Researcher: What surface does this minibinder cover?

Modeller: It lies across a helix, a strand and the adjoining loop of the target, a putative AsnC family transcriptional regulator from Pseudomonadota. The patch mixes nonpolar side chains, charges and exposed backbone. All structures and binding effects here are computed, not measured.

Researcher: The target sequence is: MSLNQVDRQILALLQKDASLSTAEIADKVGLSQSPCWRRIARLEQEGYITNKVAILDAKLLGFDMLVYAHVRLSSHGRDQLAQFEKLIMSYDEVTECYSMAGTMDFMLRIISKGIEGYELFVRDKLLCLEYVQEVHSNVTMTCVKRSTALPL

The 90-residue starting binder is: MLERLEREASDEVKREVEEAKEDEVEIRIRYVPRPEEDLGLSGEESAEKFRMVVGVVALNYAPGWRLVEAEAEEGEDNRFLIRVRLRRRQ

Computed backbone of the complex, before any changes:
Amino acid sequence: MSLNQVDRQILALLQKDASLSTAEIADKVGLSQSPCWRRIARLEQEGYITNKVAILDAKLLGFDMLVYAHVRLSSHGRDQLAQFEKLIMSYDEVTECYSMAGTMDFMLRIISKGIEGYELFVRDKLLCLEYVQEVHSNVTMTCVKRSTALPL
Amino acid sequence: MLERLEREASDEVKREVEEAKEDEVEIRIRYVPRPEEDLGLSGEESAEKFRMVVGVVALNYAPGWRLVEAEAEEGEDNRFLIRVRLRRRQ
Repeated sequence: MSLNQVDRQILALLQKDASLSTAEIADKVGLSQSPCWRRIARLEQEGYITNKVAILDAKLLGFDMLVYAHVRLSSHGRDQLAQFEKLIMSYDEVTECYSMAGTMDFMLRIISKGIEGYELFVRDKLLCLEYVQEVHSNVTMTCVKRSTALPL
Repeated sequence: MLERLEREASDEVKREVEEAKEDEVEIRIRYVPRPEEDLGLSGEESAEKFRMVVGVVALNYAPGWRLVEAEAEEGEDNRFLIRVRLRRRQ
């Protein structure tokens, strides 16, 4: 199934403000409410819209340290990779994890409460694993840009 | 900017850990914020970030040592003393 221009306009609006009512979206894209509702429902059913969540202010909530960490495992067996991936899924401090091409095996986005929280997490949850050979951490200085929007 | 800060911290961390005679060391670094390089950070915010950088450098280069304390103490003329204490991991 392909997206037409109206579908893309609906997605563009919703990715910036999911609190818009069907009526508001319909007005902006030139549809009546019933056809607009059906298009939104189809976009949701087909998986173009996966989640609706609030975006929180990390600093106000005390999560003032954002780190990108690169992890290299000492062994690349399928069991150790799967075990690491499973553990990462359980850690709320890790907001993103990517397997990587190149010399490092994973890149993690980790958010914490200060350096004290970060060091404790890495030491207790990553460096404690015998198959983790290296964790190299890069702390972010300022957030210049962060967006969830796709360039539709 | 990050390369300069990381190199200064790395050199000091390596020196203190390699020369350690006991299971605890203290790393002390003088830091002077540079407003034109700090992308809108105040001097205090910049010093707080440098405190975090020193802690991360210790974690990267001395993972057998645990972070016990990290402080940024304001001195005269927008100067800061960064104090980080590490303890040999048990």

What happens with binder Met52 to Phe?

Modeller: Met52, in the binder's second helix, rests against target Asp64 and Met65. This candidate scores below the start. The ring keeps both contacts and reaches target Gly114 and Ile115, but binder Val56 loses target Tyr118. A rigid, bulky side chain may shift how the helix sits.

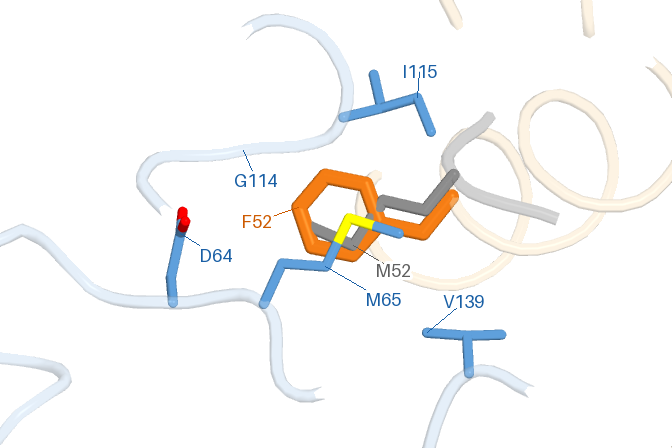
Binder Met52 to Phe, with the old side chain gray, the new one orange, and target residues including Asp64, Met65 and Ile115 blue. Throughout, dashed lines are the polar contacts of just the one model drawn; the text counts only contacts that most of the models share.

Researcher: What about Met1 to Tyr with Asn60 to Tyr?

Modeller: Met1, at the binder's tip, touches target Met141. Asn60, in the second helix, lies against target His136 and Ser137 and hydrogen-bonds to the Ser137 backbone. The candidate is predicted to bind far more weakly than the start. Tyr1 finds no lasting partner, while Tyr60 bonds to target Ser137 and the Val135 backbone but lacks the original backbone bond. That loss may matter, though either mutation could be responsible.

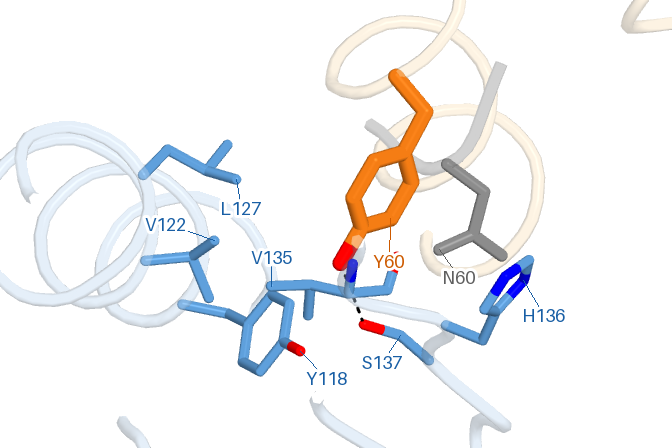
Binder Asn60 to Tyr beside target Val135, His136 and Ser137.

Researcher: And Leu41 to Gln with Val53 to Tyr?

Modeller: Leu41, in a loop, touches target Thr142, and Val53, in the second helix, meets target Val139. The pair scores about level with the start and is not kept. Gln41 loses its contact, while Tyr53 spans target Val139 and Met141. Gains and losses may cancel.

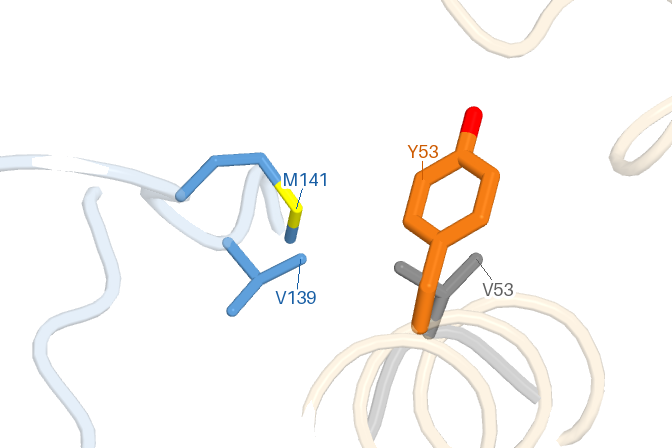
Binder Val53 to Tyr with target Val139 and Met141.

Researcher: How does Leu67 to Phe fare?

Modeller: Leu67, on the binder's second strand, leans on target Ile115 and Glu119. The mutation is expected to make little difference, so the start remains the working design. Phenylalanine touches the same residues, suggesting that the ring fits but adds little.

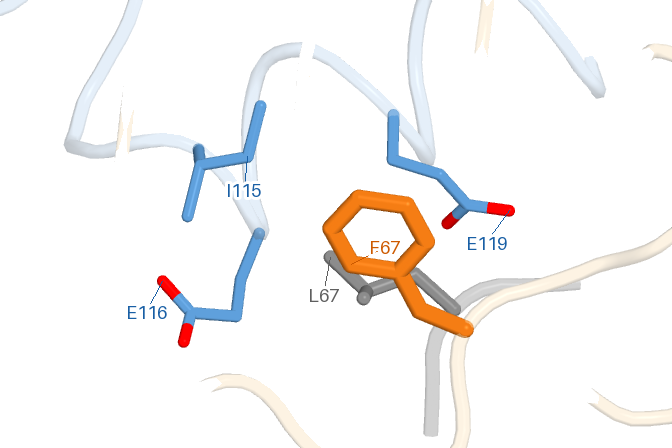
Binder Leu67 to Phe near target Ile115, Glu116 and Glu119.

Researcher: What about Glu6 to Thr with Leu39 to Gln?

Modeller: Glu6, in the first helix, only grazes target His136, and Leu39, in a loop, just brushes target Thr142. Together the mutations are expected to hurt. Neither new residue holds a contact, and binder Val56 loses target Tyr118. Such marginal contacts offer no clear explanation.

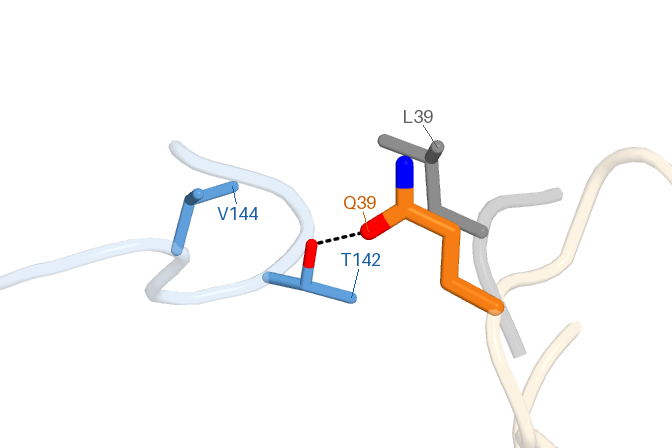
Binder Leu39 to Gln with target Thr142 and Val144.

Researcher: And Met52 to Ala with Asn60 to Asp?

Modeller: Met52 covers target Asp64 and Met65, while Asn60 bonds to the target's Ser137 backbone. This candidate scores far below the working design. It has no reliable predicted placement, so its contacts cannot be read, and the blame cannot be divided between the mutations.

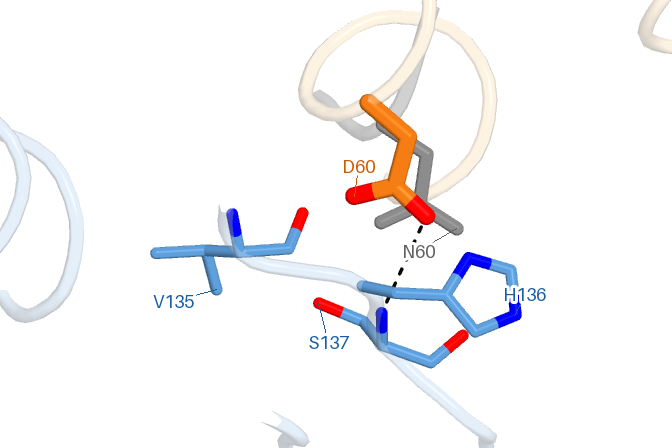
Binder Asn60 to Asp with target Val135, His136 and Ser137.

Researcher: What does Leu59 to Met do?

Modeller: Leu59, in the second helix, sits against Tyr118, Glu119 and Val122 on the target helix. The candidate is predicted to bind more tightly and becomes the working design. Met59 has the same partners, so the contacts alone don't explain the gain. Its flexible, unbranched chain may follow that surface more closely.

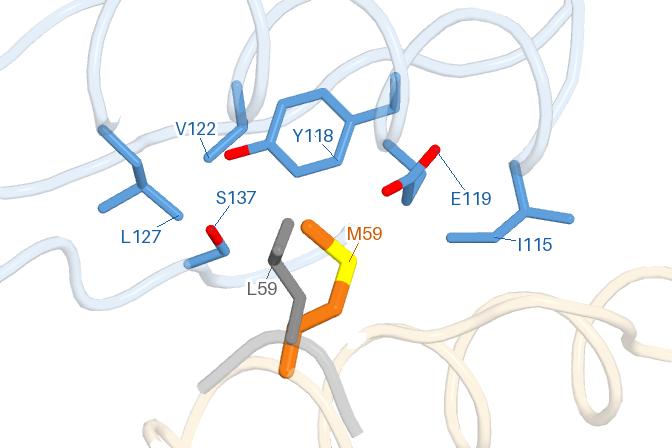
Binder Leu59 to Met among target Tyr118, Glu119 and Val122.

Researcher: How about Met52 to Ala with Gly55 to Val?

Modeller: Met52 still rests on target Asp64 and Met65, and Gly55, a helical turn along, scarcely reaches target Ile115. The pair scores above the working design, and both mutations are carried forward. Ala52 touches target Met65, Ile115 and Val139, and Val55 settles on Ile115. Binder Leu67 moves from target Ile115 to Glu116, and its backbone bonds to Glu119. Moving bulk along the helix may suit this nonpolar patch, though neither mutation is isolated. Alanine's presence here also casts suspicion on Asp60 in the earlier pairing.

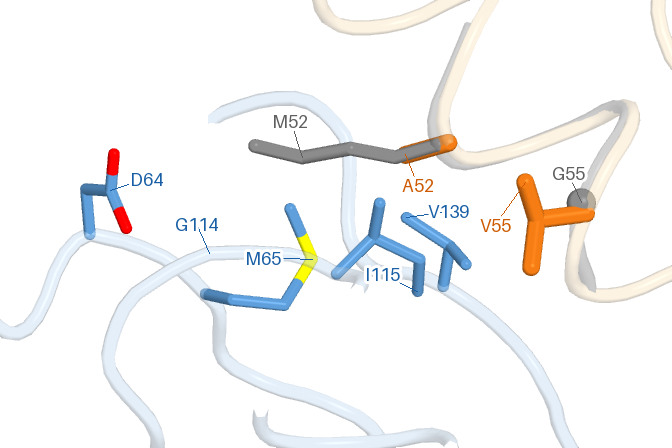
Binder Met52 to Ala and Gly55 to Val near target Met65, Ile115 and Val139.

Researcher: What about Asn60 to Asp with Leu81 to Tyr?

Modeller: Asn60 has its bond to the target's Ser137 backbone, while Leu81, on the third strand, has no regular target contact. Predicted binding is much weaker. Asp60 bonds to target His136 instead, and Tyr81 stays out of contact. Unlike asparagine, a charged aspartate side chain cannot donate a hydrogen bond, which plausibly costs it the backbone link. An effect of Tyr81 on the binder's fold remains possible.

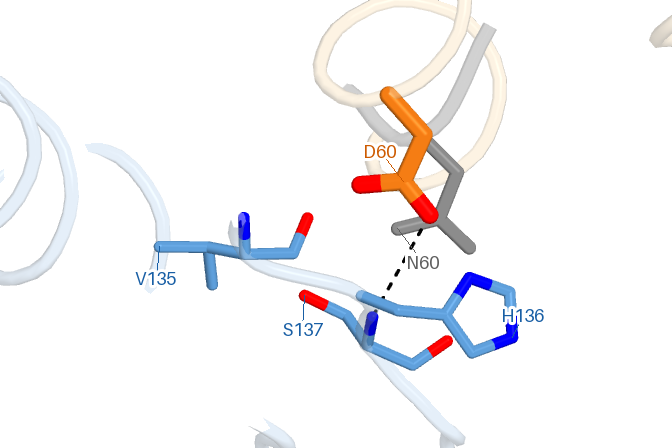
Binder Asn60 to Asp beside target Val135, His136 and Ser137.

Researcher: And Leu2 to Met with Glu16 to Ala?

Modeller: Leu2, in the opening loop, touches target Met141, and Glu16, in the first helix, has no lasting target partner. These mutations are expected to help, and both join the working design. Met2 stays on target Met141, which binder Leu39 and Val53 now also touch, and Val53 replaces Val56 against target Val139. A fuller nonpolar cluster may be the reason, though Ala16, still out of contact, could stabilize its helix.

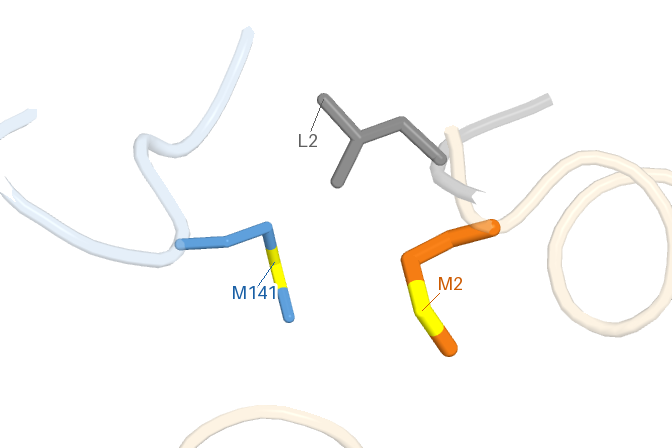
Binder Leu2 to Met with target Met141.

Researcher: What comes of Leu39 to Gln with Lys49 to Arg?

Modeller: Both original residues touch target Met141, and Lys49, in the second helix, also hydrogen-bonds to the backbone of target Thr140 and Met141. The candidate scores below the working design. Arg49 trades the Thr140 bond for one to the target's Asp64 backbone, while binder Gln39 and Val53 lose Met141. Either the thinner cluster or the rearranged bonds could account for it.

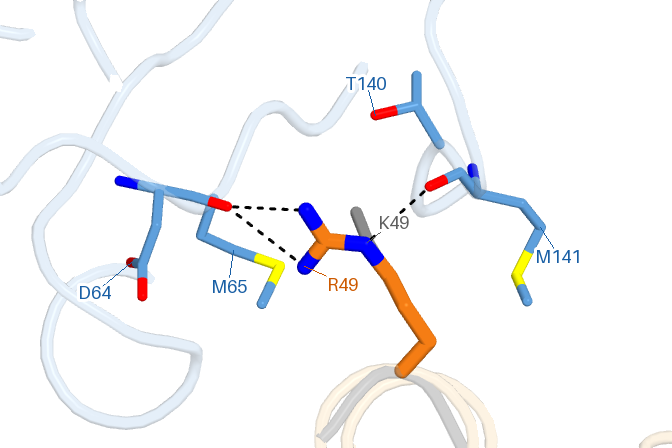
Binder Lys49 to Arg near target Asp64, Thr140 and Met141.

Researcher: How does Glu48 to Arg fare?

Modeller: Glu48, in the second helix, lies close to another negative charge, target Asp64. The reversal is expected to hurt. Arg48 hardly reaches Asp64 and forms no salt bridge. The contacts don't explain the drop, but evidently an apparent repulsion is not always worth reversing.

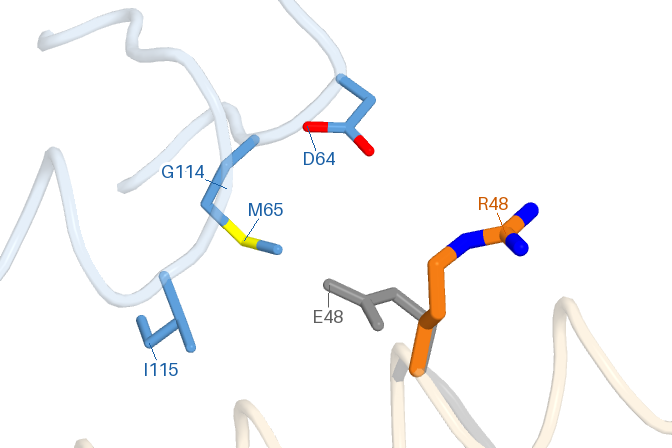
Binder Glu48 to Arg with target Asp64, Met65, Gly114 and Ile115.

Researcher: What about Lys49 to Arg with Leu67 to Asp?

Modeller: Lys49 holds the target loop's backbone, and Leu67 lies on target Glu116 and Glu119. This candidate is predicted to bind far more weakly than the working design. Arg49 keeps both backbone bonds and adds one to target Asp64, but binder Met2 and Leu39 leave target Met141. Asp67 forms a salt bridge with target Arg123, yet loses leucine's contacts and puts a negative charge beside Glu119. That exchange probably costs more than it earns, though Arg49 may contribute.

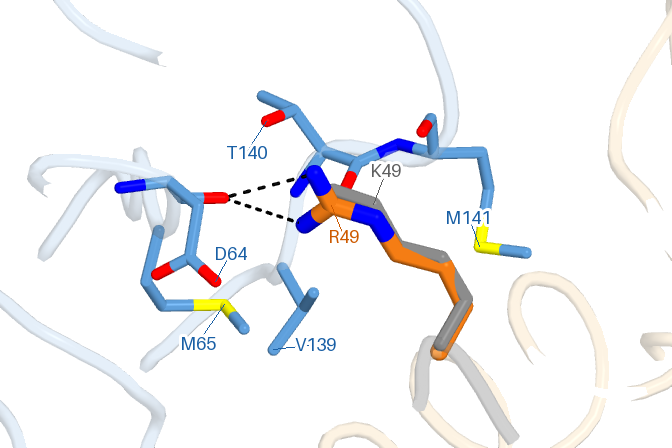
Binder Lys49 to Arg beside target Asp64, Val139, Thr140 and Met141.

Researcher: And Leu67 to Phe with Arg89 to Glu?

Modeller: Leu67 touches target Glu116 and bonds through its backbone to Glu119, while Arg89, in the binder's tail, rests on target Arg123. The pair scores below the working design. Phe67 touches both glutamates without that bond, and Glu89 loses Arg123 despite its opposite charge. Phenylalanine alone is about neutral in the starting design, which points toward Glu89, but the surroundings now differ.

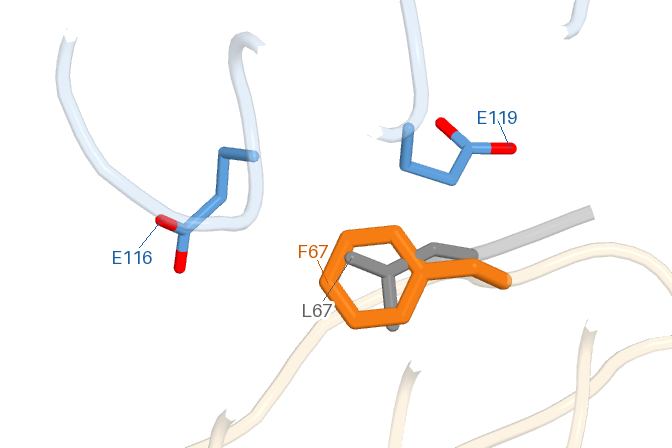
Binder Leu67 to Phe with target Glu116 and Glu119.

Researcher: What does Glu45 to Arg do?

Modeller: Glu45, in the second helix, forms a salt bridge with target Lys59. The candidate is predicted to bind more weakly. Arg45 places a positive charge beside that lysine, so attraction likely turns into repulsion.

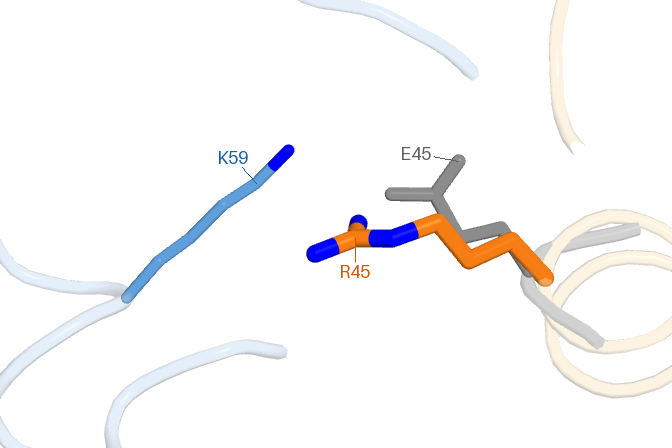
Binder Glu45 to Arg with target Lys59.

Researcher: How about Lys49 to Tyr with Arg66 to Gln?

Modeller: Lys49 bonds to the backbone of target Thr140 and Met141, and Arg66, on the second strand, lies against target Arg123. The combination is expected to hurt. Tyr49 touches target Val139 and Met141 but makes neither bond, while Gln66 keeps its contact. The likelier cause is losing lysine's amino group, a good partner for backbone carbonyls, though the mutations are not separated.

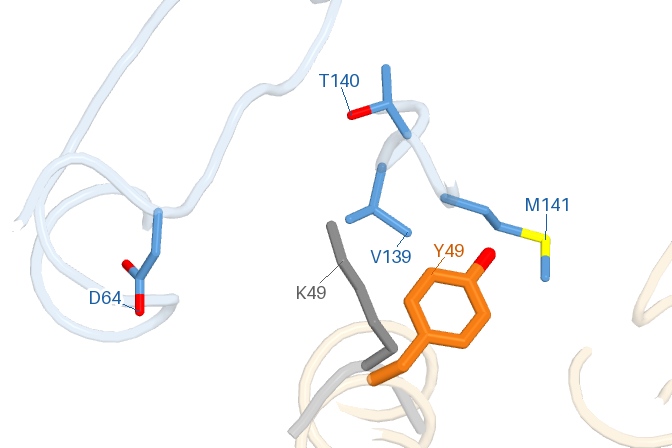
Binder Lys49 to Tyr near target Val139, Thr140 and Met141.

Researcher: Which design comes out best overall?

Modeller: The one carrying Leu2 to Met, Glu16 to Ala, Met52 to Ala, Gly55 to Val and Leu59 to Met. It scores far above the start, and its interface is predicted with confidence.

Its sequence is: MMERLEREASDEVKRAVEEAKEDEVEIRIRYVPRPEEDLGLSGEESAEKFRAVVVVVAMNYAPGWRLVEAEAEEGEDNRFLIRVRLRRRQ

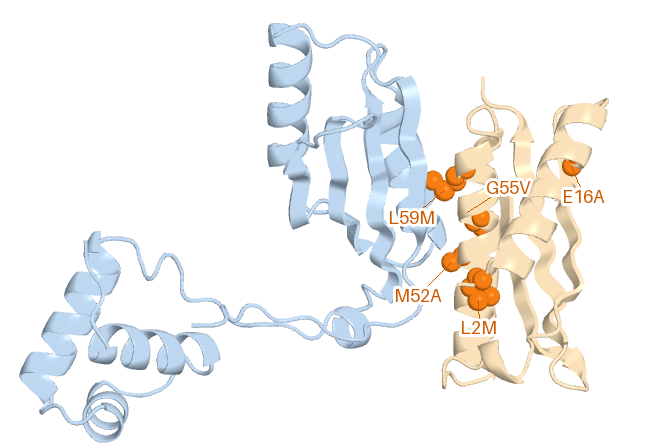
The whole final complex, with the target pale blue, the binder pale orange, and side chains that differ from the start as orange spheres.

Researcher: So what does this target want from a binder?

Modeller: The predictions favor an interface carried by the binder's second helix. Its nonpolar face does best with flexible Met59 against target Tyr118, Glu119 and Val122, and with small Ala52 paired with Val55 over target Met65 and Ile115. Binder Met2, Leu39 and Val53 supply a nonpolar surround for target Met141, and Leu67 rests on the target helix.

Among polar residues, they favor binder Asn60 and Lys49 as hydrogen-bond partners for exposed target backbone, and an acid at binder position 45 facing target Lys59. They disfavor phenylalanine at binder position 52 and arginine at 45 or 48. On the less certain evidence of paired mutations, they also argue against replacing the binder's Asn60 or Lys49, making its Leu39 polar, or putting an acid at its position 67 or 89.